Q: The target is the protein kinase A anchor protein nuclear localisation signal domain-containing protein from Pseudomonadota.

Target sequence: MTDTSARPSLQAHYDTMWEHAFGAIARGDVDCDTRLAAGPDPRRGISLIARPCPSLQARFDGLLDCLAGAEPRQYRYPAADMHMTILSLLTAGAGVAIHPALVDDYLAAARAAVDGIEAIGIDFGGIALSRGAVMARGIARGPALEILRERLRTALRERGLDGALDRRYRLVTAHMTLFRFTEPLRDAARFAALLDALRDEPLGVMRIEQAELVVNDWYMSSHSLVRVAALPLAGPQRDASFHGRPLPDTEA

Starting minibinder sequence: MAEDFAIDPEKFEKVYEKFVKAAEKTGIEEAKKALKGLAKDEGLDPEKAQKYLEYKQIEMEARE

Folding the sequences together gives this model.
């Protein structure tokens, strides 16, 4: 395994995230988000996202019941706020004015990128960690998510909208943040043991048939979120070799 | 002993901010080629600076 000179596989990337975070969490060394406790988030950006269906939301709520049972004062995402980020198009920042004409430009880019992309499957085979959060760990089925992300990058660059894109990191995961630390852990060792037990707990499958372009705060809070457009993805092709004959139009 | 980041956290953060400014001009992959030079300019071990960058990028991605 040559981690120093090559991009890791997605699984290796999630394993690196775990290795960075798990020991720290076990020692109580967590990154507490003080902005969630301070009231409404003033940061605004533009993102393309997908939402889990109600049955997947319920599965994630079951996981969250378990986590909140151990750490009840931390932040659990409401079902309405659960999302997977396809790509952050304009990074959420404080004092950023989002002009309607600018939103229209991003929408044009998003429409161009989504055109012809097939519905995307994501397998959530466990959890992933950072020092600040617990996430559902997603692995995309096939290349469609990666293709969509690259088309978005290309469309943004062609329109001169890529100024903030990929400047601090490059989004490669298909994760959904579910739980954020907002206070010191009550029992770090117990919580770490729970996380270890849940690491590979299957959490379900997401089928993305629609992307949403949104104007969002950092947390995708439903109370402040502006839904700009719903952008349908293409469905899987049926086997066209058995396509039935069209019926003639007749009026009696 | 603790990671060298803890001994010189301000210098590692300074290198990271220079990396971000370079990446704004050239994109993240091209800026990575300059990282070792940026680290040497601050008297830091280039390999540890690369590990610090990976740490920062993982934490930023996890905030999505």
């Amino acid at each position: 395994m040559t981690d120093t000179s090559a991009r890791p596989s997605l699984q290796a990337h999630y394993d690196t995230m775990w290795e960075h975070a798990f020991g720290a969490i076990a020692r109580g060394d967590v990154d507490c988000d003080t902005r969630l406790a301070a009231g409404p988030d003033p940061r605004r950006g533009i993102s393309l996202i997908a939402r889990p269906c109600p049955s997947l939301q319920a599965r994630f709520d079951g996981l969250l019941d378990c986590l909140a049972g151990a750490e009840p004062r931390q932040y659990r995402y409401p079902a309405a706020d659960m999302h997977m980020t396809i790509l952050s198009l304009l990074t959420a920042g404080a004092g950023v004015a989002i002009h309607p004409a600018l939103v229209d430009d991003y929408l044009a880019a998003a429409r161009a990128a989504v055109d012809g992309i097939e519905a995307i499957g994501i397998d959530f085979g466990g959890i992933a960690l950072s020092r600040g959060a617990v996430m559902a760990r997603g692995i995309a089925r096939g290349p469609a998510l990666e293709i969509l992300r690259e088309r978005l990058r290309t469309a943004l660059r062609e329109r001169g909208l890529d100024g903030a894109l990929d400047r601090r990191y490059r989004l490669v995961t298909a994760h959904m943040t579910l739980f954020r630390f907002t206070e010191p852990l009550r029992d770090a060792a117990r919580f770490a043991a729970l996380l270890d037990a849940l690491r590979d707990e299957p959490l379900g499958v997401m089928r993305i048939e629609q992307a949403e372009l949104v104007v969002n705060d950092w947390y995708m809070s439903s109370h402040s979120l502006v839904r700009v457009a719903a952008l349908p993805l293409a469905g899987p092709q049926r086997d066209a070799s058995f396509h039935g004959r069209p019926l003639p139009d007749t009026e009696a | 002993m603790a990671e060298d980041f803890a001994i010189d956290p301000e210098k590692f953060e300074k290198v990271y901010e220079k990396f971000v400014k370079a990446a704004e001009k050239t994109g993240i992959e091209e800026a990575k080629k300059a990282l070792k030079g940026l680290a040497k300019d601050e008297g830091l071990d280039p390999e540890k600076a690369q590990k610090y960058l990976e740490y920062k990028q993982i934490e930023m991605e996890a905030r999505e």

A: Every structure and binding outcome discussed here is a computed prediction, not a measurement.

Q: The first candidate carries E29D in the binder. Is its predicted binding better, worse or tied?

A: Tied. Glu29, in helix 2, has no steady contact with the target, and the shorter Asp29 only grazes target Arg170. Binder Arg63 gains a backbone hydrogen bond to target Trp218, with no evident benefit. The starting design remains the template, meaning the best design so far, on which each candidate is built.

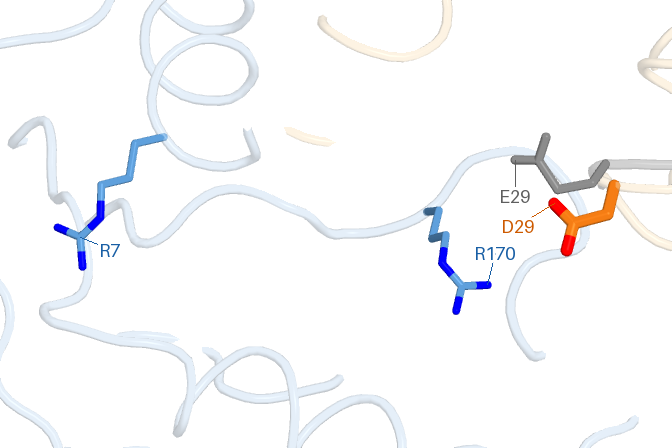
E29D beside target Arg7 and Arg170, with the old side chain gray, the new one orange and target residues blue. Dashes in these pictures mark polar contacts in a single prediction; the text follows the consensus of the predictions, so the two can differ.

Q: Is the V20S candidate expected to bind better than the template?

A: No, they're on par. Val20, in helix 1, rests against target Arg168, and the small, polar serine gives up that contact. It seems to matter little in this design, and the template keeps Val20.

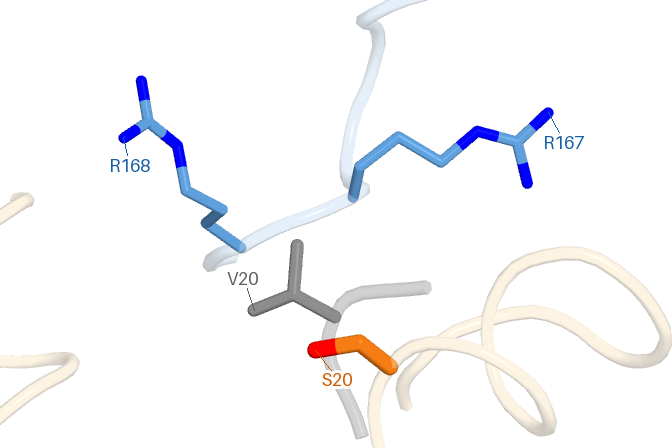
V20S with target Arg167 and Arg168.

Q: Is modelled binding lower or higher after D4E?

A: Much higher. Asp4, in the binder's opening loop, has no lasting partner, whereas Glu4 forms salt bridges with target Arg27 and Arg131. The extra methylene probably lets the carboxylate reach both, outweighing the nearby negative charge of target Asp29.

Elsewhere, binder Met1 meets target Arg131, and binder Tyr16 lies against target Arg168 and hydrogen-bonds to its backbone. Binder Tyr55 and Arg63 lose hydrogen bonds to target Arg131 and Arg180, respectively. D4E enters the template.

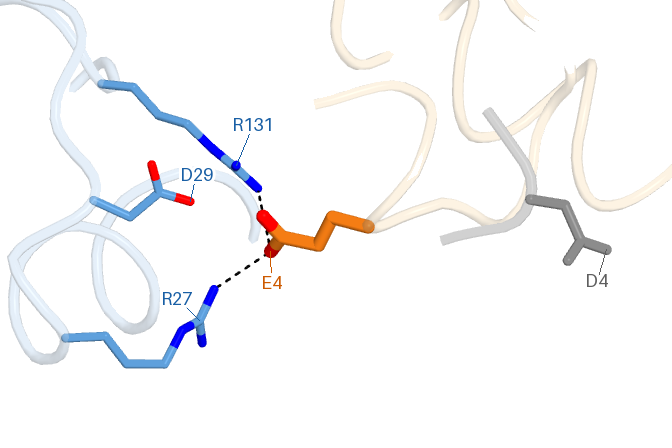
D4E with target Arg27, Asp29 and Arg131, the old binder laid onto the new pose.

Q: How does Y16D together with E64Y look for binding?

A: Poor; predicted binding deteriorates sharply. The replacements remove the helix 1 tyrosine that holds target Arg168, and the terminal glutamate that sits against target Thr85, Tyr169 and Leu171 and hydrogen-bonds to Tyr169. The candidate cannot be placed reliably on the target, so its contacts are unknown, and neither replacement can be blamed alone. Both are dropped.

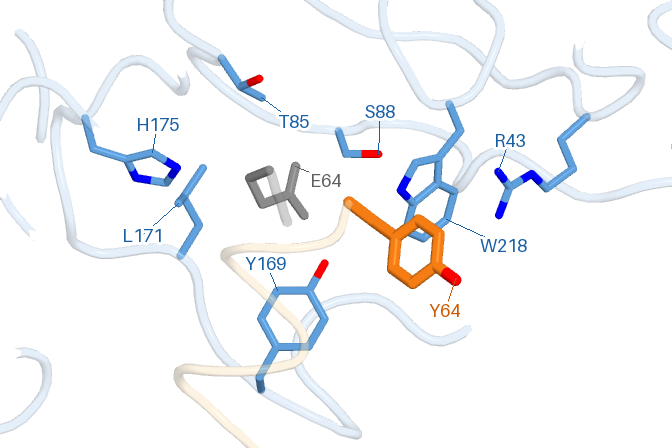
E64Y laid onto the earlier design's pose, with target residues including Thr85, Tyr169 and Leu171.

Q: Claim: the candidate with E4I and E61G binds better than the template. Agree or disagree?

A: Disagree; it is predicted to bind far worse. Isoleucine cannot make Glu4's salt bridges. Glycine removes the helix 3 side chain that hydrogen-bonds to target His13 and Thr173 and to the backbone of Val172 and Thr173, and it may also loosen the helix. No trustworthy pose emerges, and either loss could be responsible. The template stands.

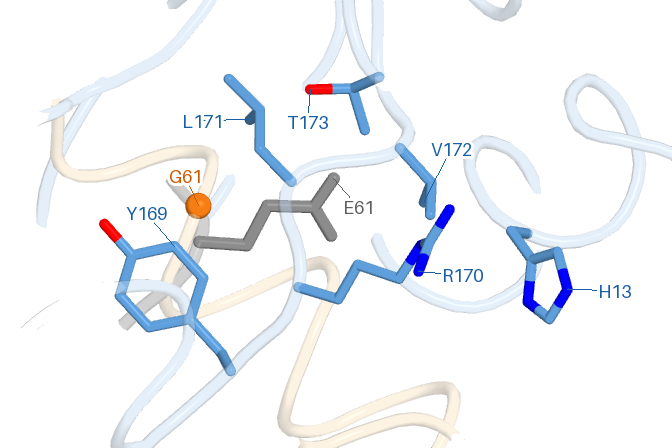
E61G with target His13 and the stretch from Tyr169 to Thr173.

Q: Say whether I28L raises predicted binding.

A: It doesn't; it lowers it. Ile28, in helix 2, touches target Tyr169, while Leu28 also reaches Asp166 and Arg168. However, binder Tyr16 loses its hold on target Arg168, and binder Glu61 no longer packs against target His13. Leucine's different branching may displace more useful contacts than it adds, so Ile28 stays.

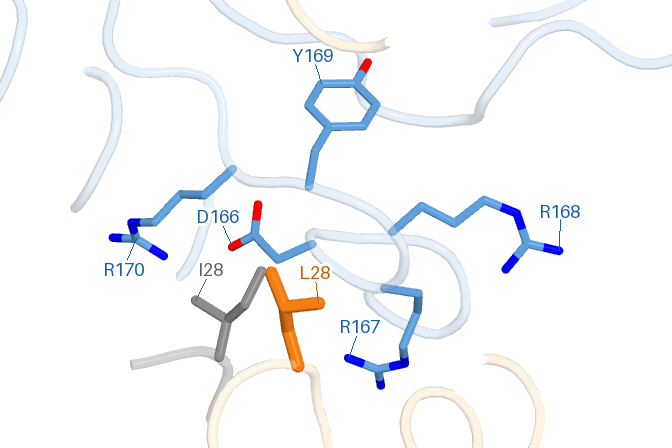
I28L with target residues Asp166 to Arg170.

Q: How would you tag M60L: better, worse or tie?

A: Better, by prediction. Met60, in helix 3, lies against target Arg168 and Tyr169, and Leu60 touches only Tyr169. A compact, less flexible hydrophobic side chain may suit that ring while leaving Arg168 room. M60L joins the template.

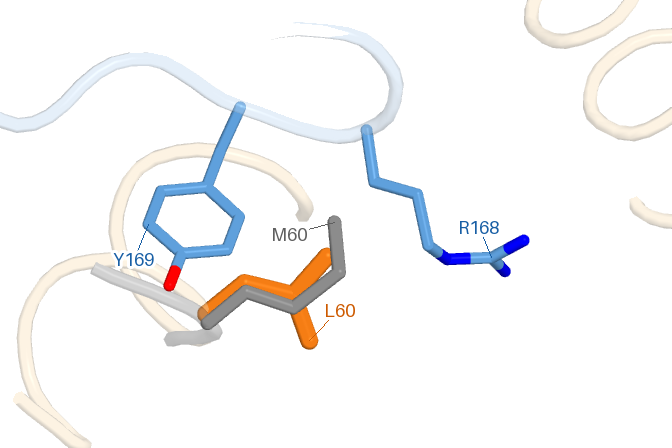
M60L with target Arg168 and Tyr169.

Q: Does E61Q make a better binder than this template?

A: No, a far poorer one in the prediction. Gln61 still touches target Tyr169 and Leu171 and bonds to the backbone of Val172 and Thr173, adding that of Arg170. But it loses Glu61's hydrogen bonds to the target's His13 and Thr173 side chains. Binder Glu17 also loses a salt bridge to target Arg168, and binder Glu64 loses its backbone bond to target Thr85 and its contact with Leu171.

This site appears to need a charged carboxylate, for which a neutral amide of similar size is no substitute. Glu61 is kept.

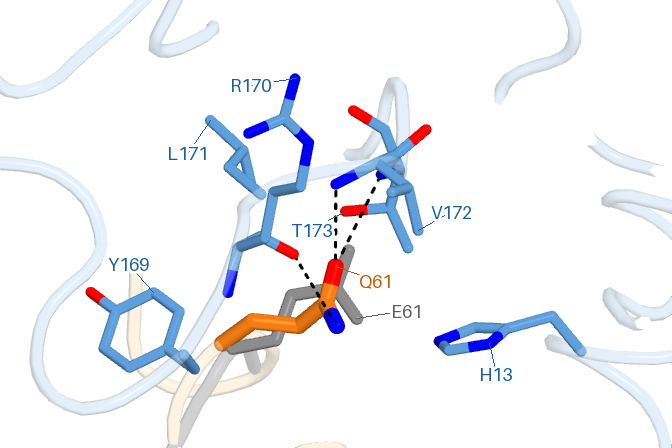
E61Q with target His13 and Tyr169 through Thr173.

Q: After L60F, is computed binding lower or higher?

A: Much lower. Phe60 keeps leucine's contact with target Tyr169 and extends to Arg168, which loses its salt bridge with binder Glu17. The bulky ring plausibly crowds that arginine. The template retains Leu60.

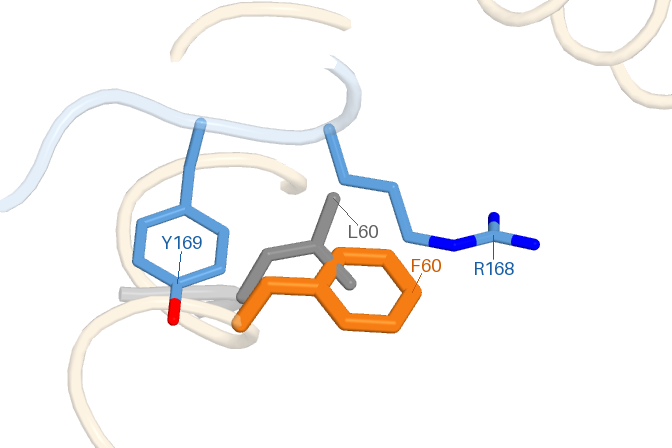
L60F with target Arg168 and Tyr169.

Q: How does F5Y look?

A: Promising: predicted binding improves. Phe5, in the opening loop, leans on target His20. Tyr5 preserves that packing and adds hydrogen bonds to target His20 and Arg131, so the gain probably comes from putting a hydroxyl between polar partners. F5Y is carried forward.

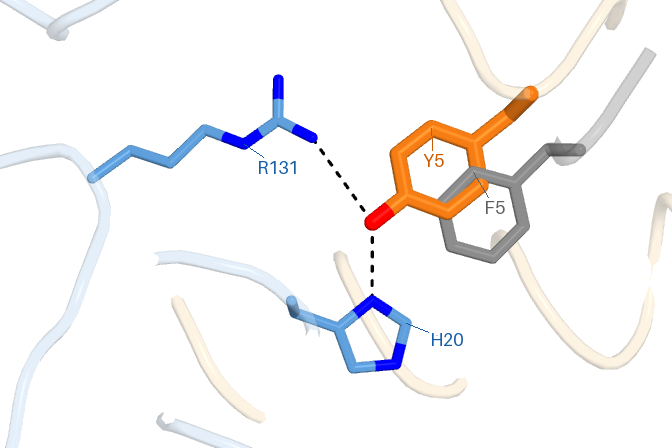
F5Y with target His20 and Arg131.

Q: Suppose I claim that Y5F with Y16F beats the template. Do you agree?

A: I disagree; modelled binding is far worse. Both binder rings lose their hydroxyls. Phe5 makes no steady contact, and Phe16 still touches target Arg168 but cannot bond to its backbone. Binder Glu4's salt bridges disappear too. An earlier template has those bridges with Phe5 present, which hints that Tyr16's hydroxyl helps set the pose, though this comparison changes both positions. Both tyrosines stay.

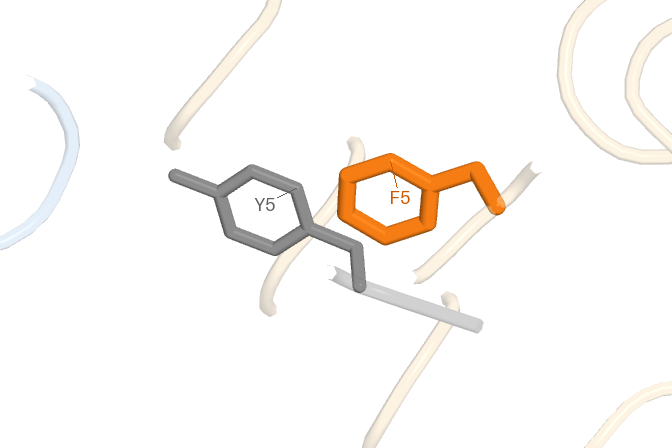
Y5F with the old binder laid onto the new pose and no target residue near enough to draw.

Q: Does E24A raise expected binding?

A: It doesn't; binding is flat. Glu24, in helix 1, touches target Arg167 and forms a salt bridge with it, and Ala24 keeps only the packing. Meanwhile, binder Ala62, Arg63 and Glu64 gain backbone hydrogen bonds to target Thr177, Arg180 and His83, respectively. The bridge may be dispensable, or those bonds may offset its loss. The template is unchanged.

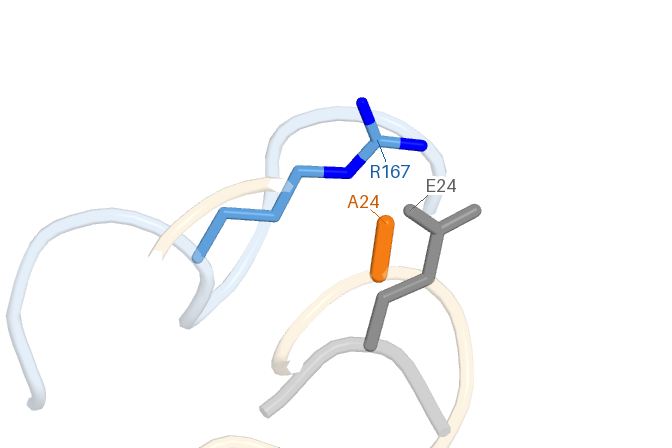
E24A with target Arg167.

Q: Better, worse or tie for M1S combined with I58M?

A: Better, as computed. At the binder's tip, Met1 has no stable contact in this template, and Ser1 just brushes target Arg131. In helix 3, Ile58 sits against target Thr16 and Met17, and the longer Met58 also reaches His13. Fuller packing along that target helix is a plausible explanation, but neither replacement is tested alone. Both enter the template.

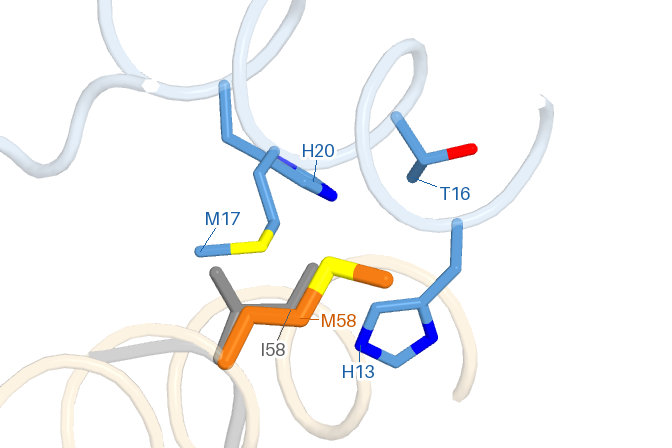
I58M with target His13, Thr16, Met17 and His20.

Q: Is the L60H candidate a better binder than that?

A: No, it is predicted to be poorer. His60 retains leucine's contact with target Tyr169 and adds a hydrogen bond to Arg168. Methionine, phenylalanine and histidine all engage that arginine and all trail leucine, suggesting that this position does best leaving it alone. Leu60 remains.

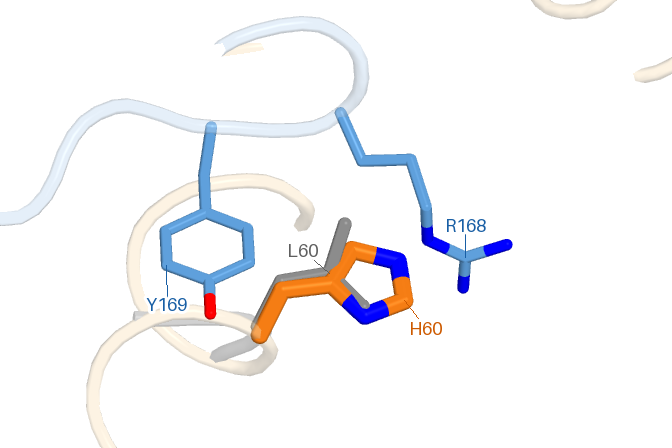
L60H with target Arg168 and Tyr169.

Q: Does E64L leave predicted binding lower or higher?

A: Neither; it is essentially the same. Leu64 keeps the binder's end against target Thr85, Tyr169 and Leu171 and adds Ser88. It loses the hydrogen bond to Tyr169, and its backbone bonds to target His83 in place of Thr85. Nearby, binder Arg63 gains a backbone bond to target Arg180, while binder Ala62 loses one to target His175. These exchanges seem to cancel, and Glu64 stays.

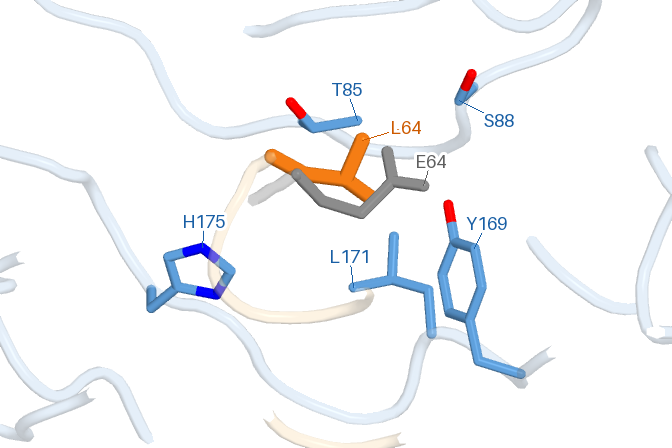
E64L with target Thr85, Ser88, Tyr169, Leu171 and His175.

Q: Which design is best overall?

A: The template carrying M1S, D4E, F5Y, I58M and M60L, which is predicted to bind far better than the starting design and has a confidently modelled interface.

Its sequence: SAEEYAIDPEKFEKVYEKFVKAAEKTGIEEAKKALKGLAKDEGLDPEKAQKYLEYKQMELEARE

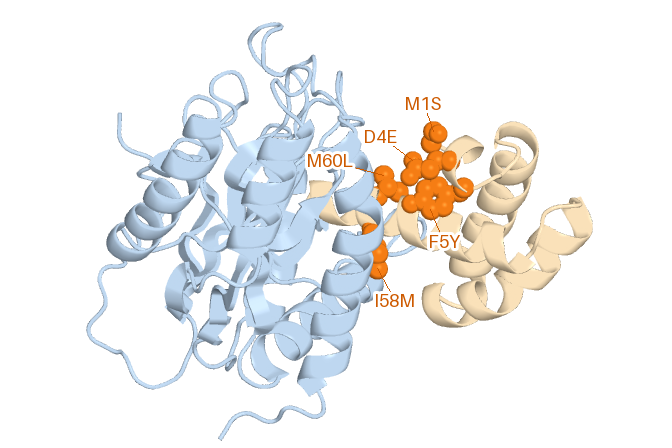
The whole final complex, with the target pale blue, the binder pale orange and side chains that differ from the start as orange spheres.

Q: What does this target want from a binder?

A: In helix 3, the predictions favor glutamate at 61, bonding to target His13, Val172 and Thr173, and a compact leucine at 60 against target Tyr169. Methionine at 58 fits along target His13, Thr16 and Met17, although its benefit is seen only together with binder Ser1.

In the opening loop, they favor glutamate at 4, long enough to reach target Arg27 and Arg131, and tyrosine at 5, bonding to target His20 and Arg131. Against the target loop bearing Arg168 and Tyr169, they support isoleucine at 28 and probably tyrosine at 16, which is only ever replaced alongside another residue. Binder positions 20, 24, 29 and 64 each tolerate the replacement tested there alone.

The predictions argue against shortening binder Glu4, neutralising Glu61, stripping the hydroxyls from Tyr5 and Tyr16, or using side chains at 28 or 60 that reach toward target Arg168, where added contacts accompany weaker predicted binding.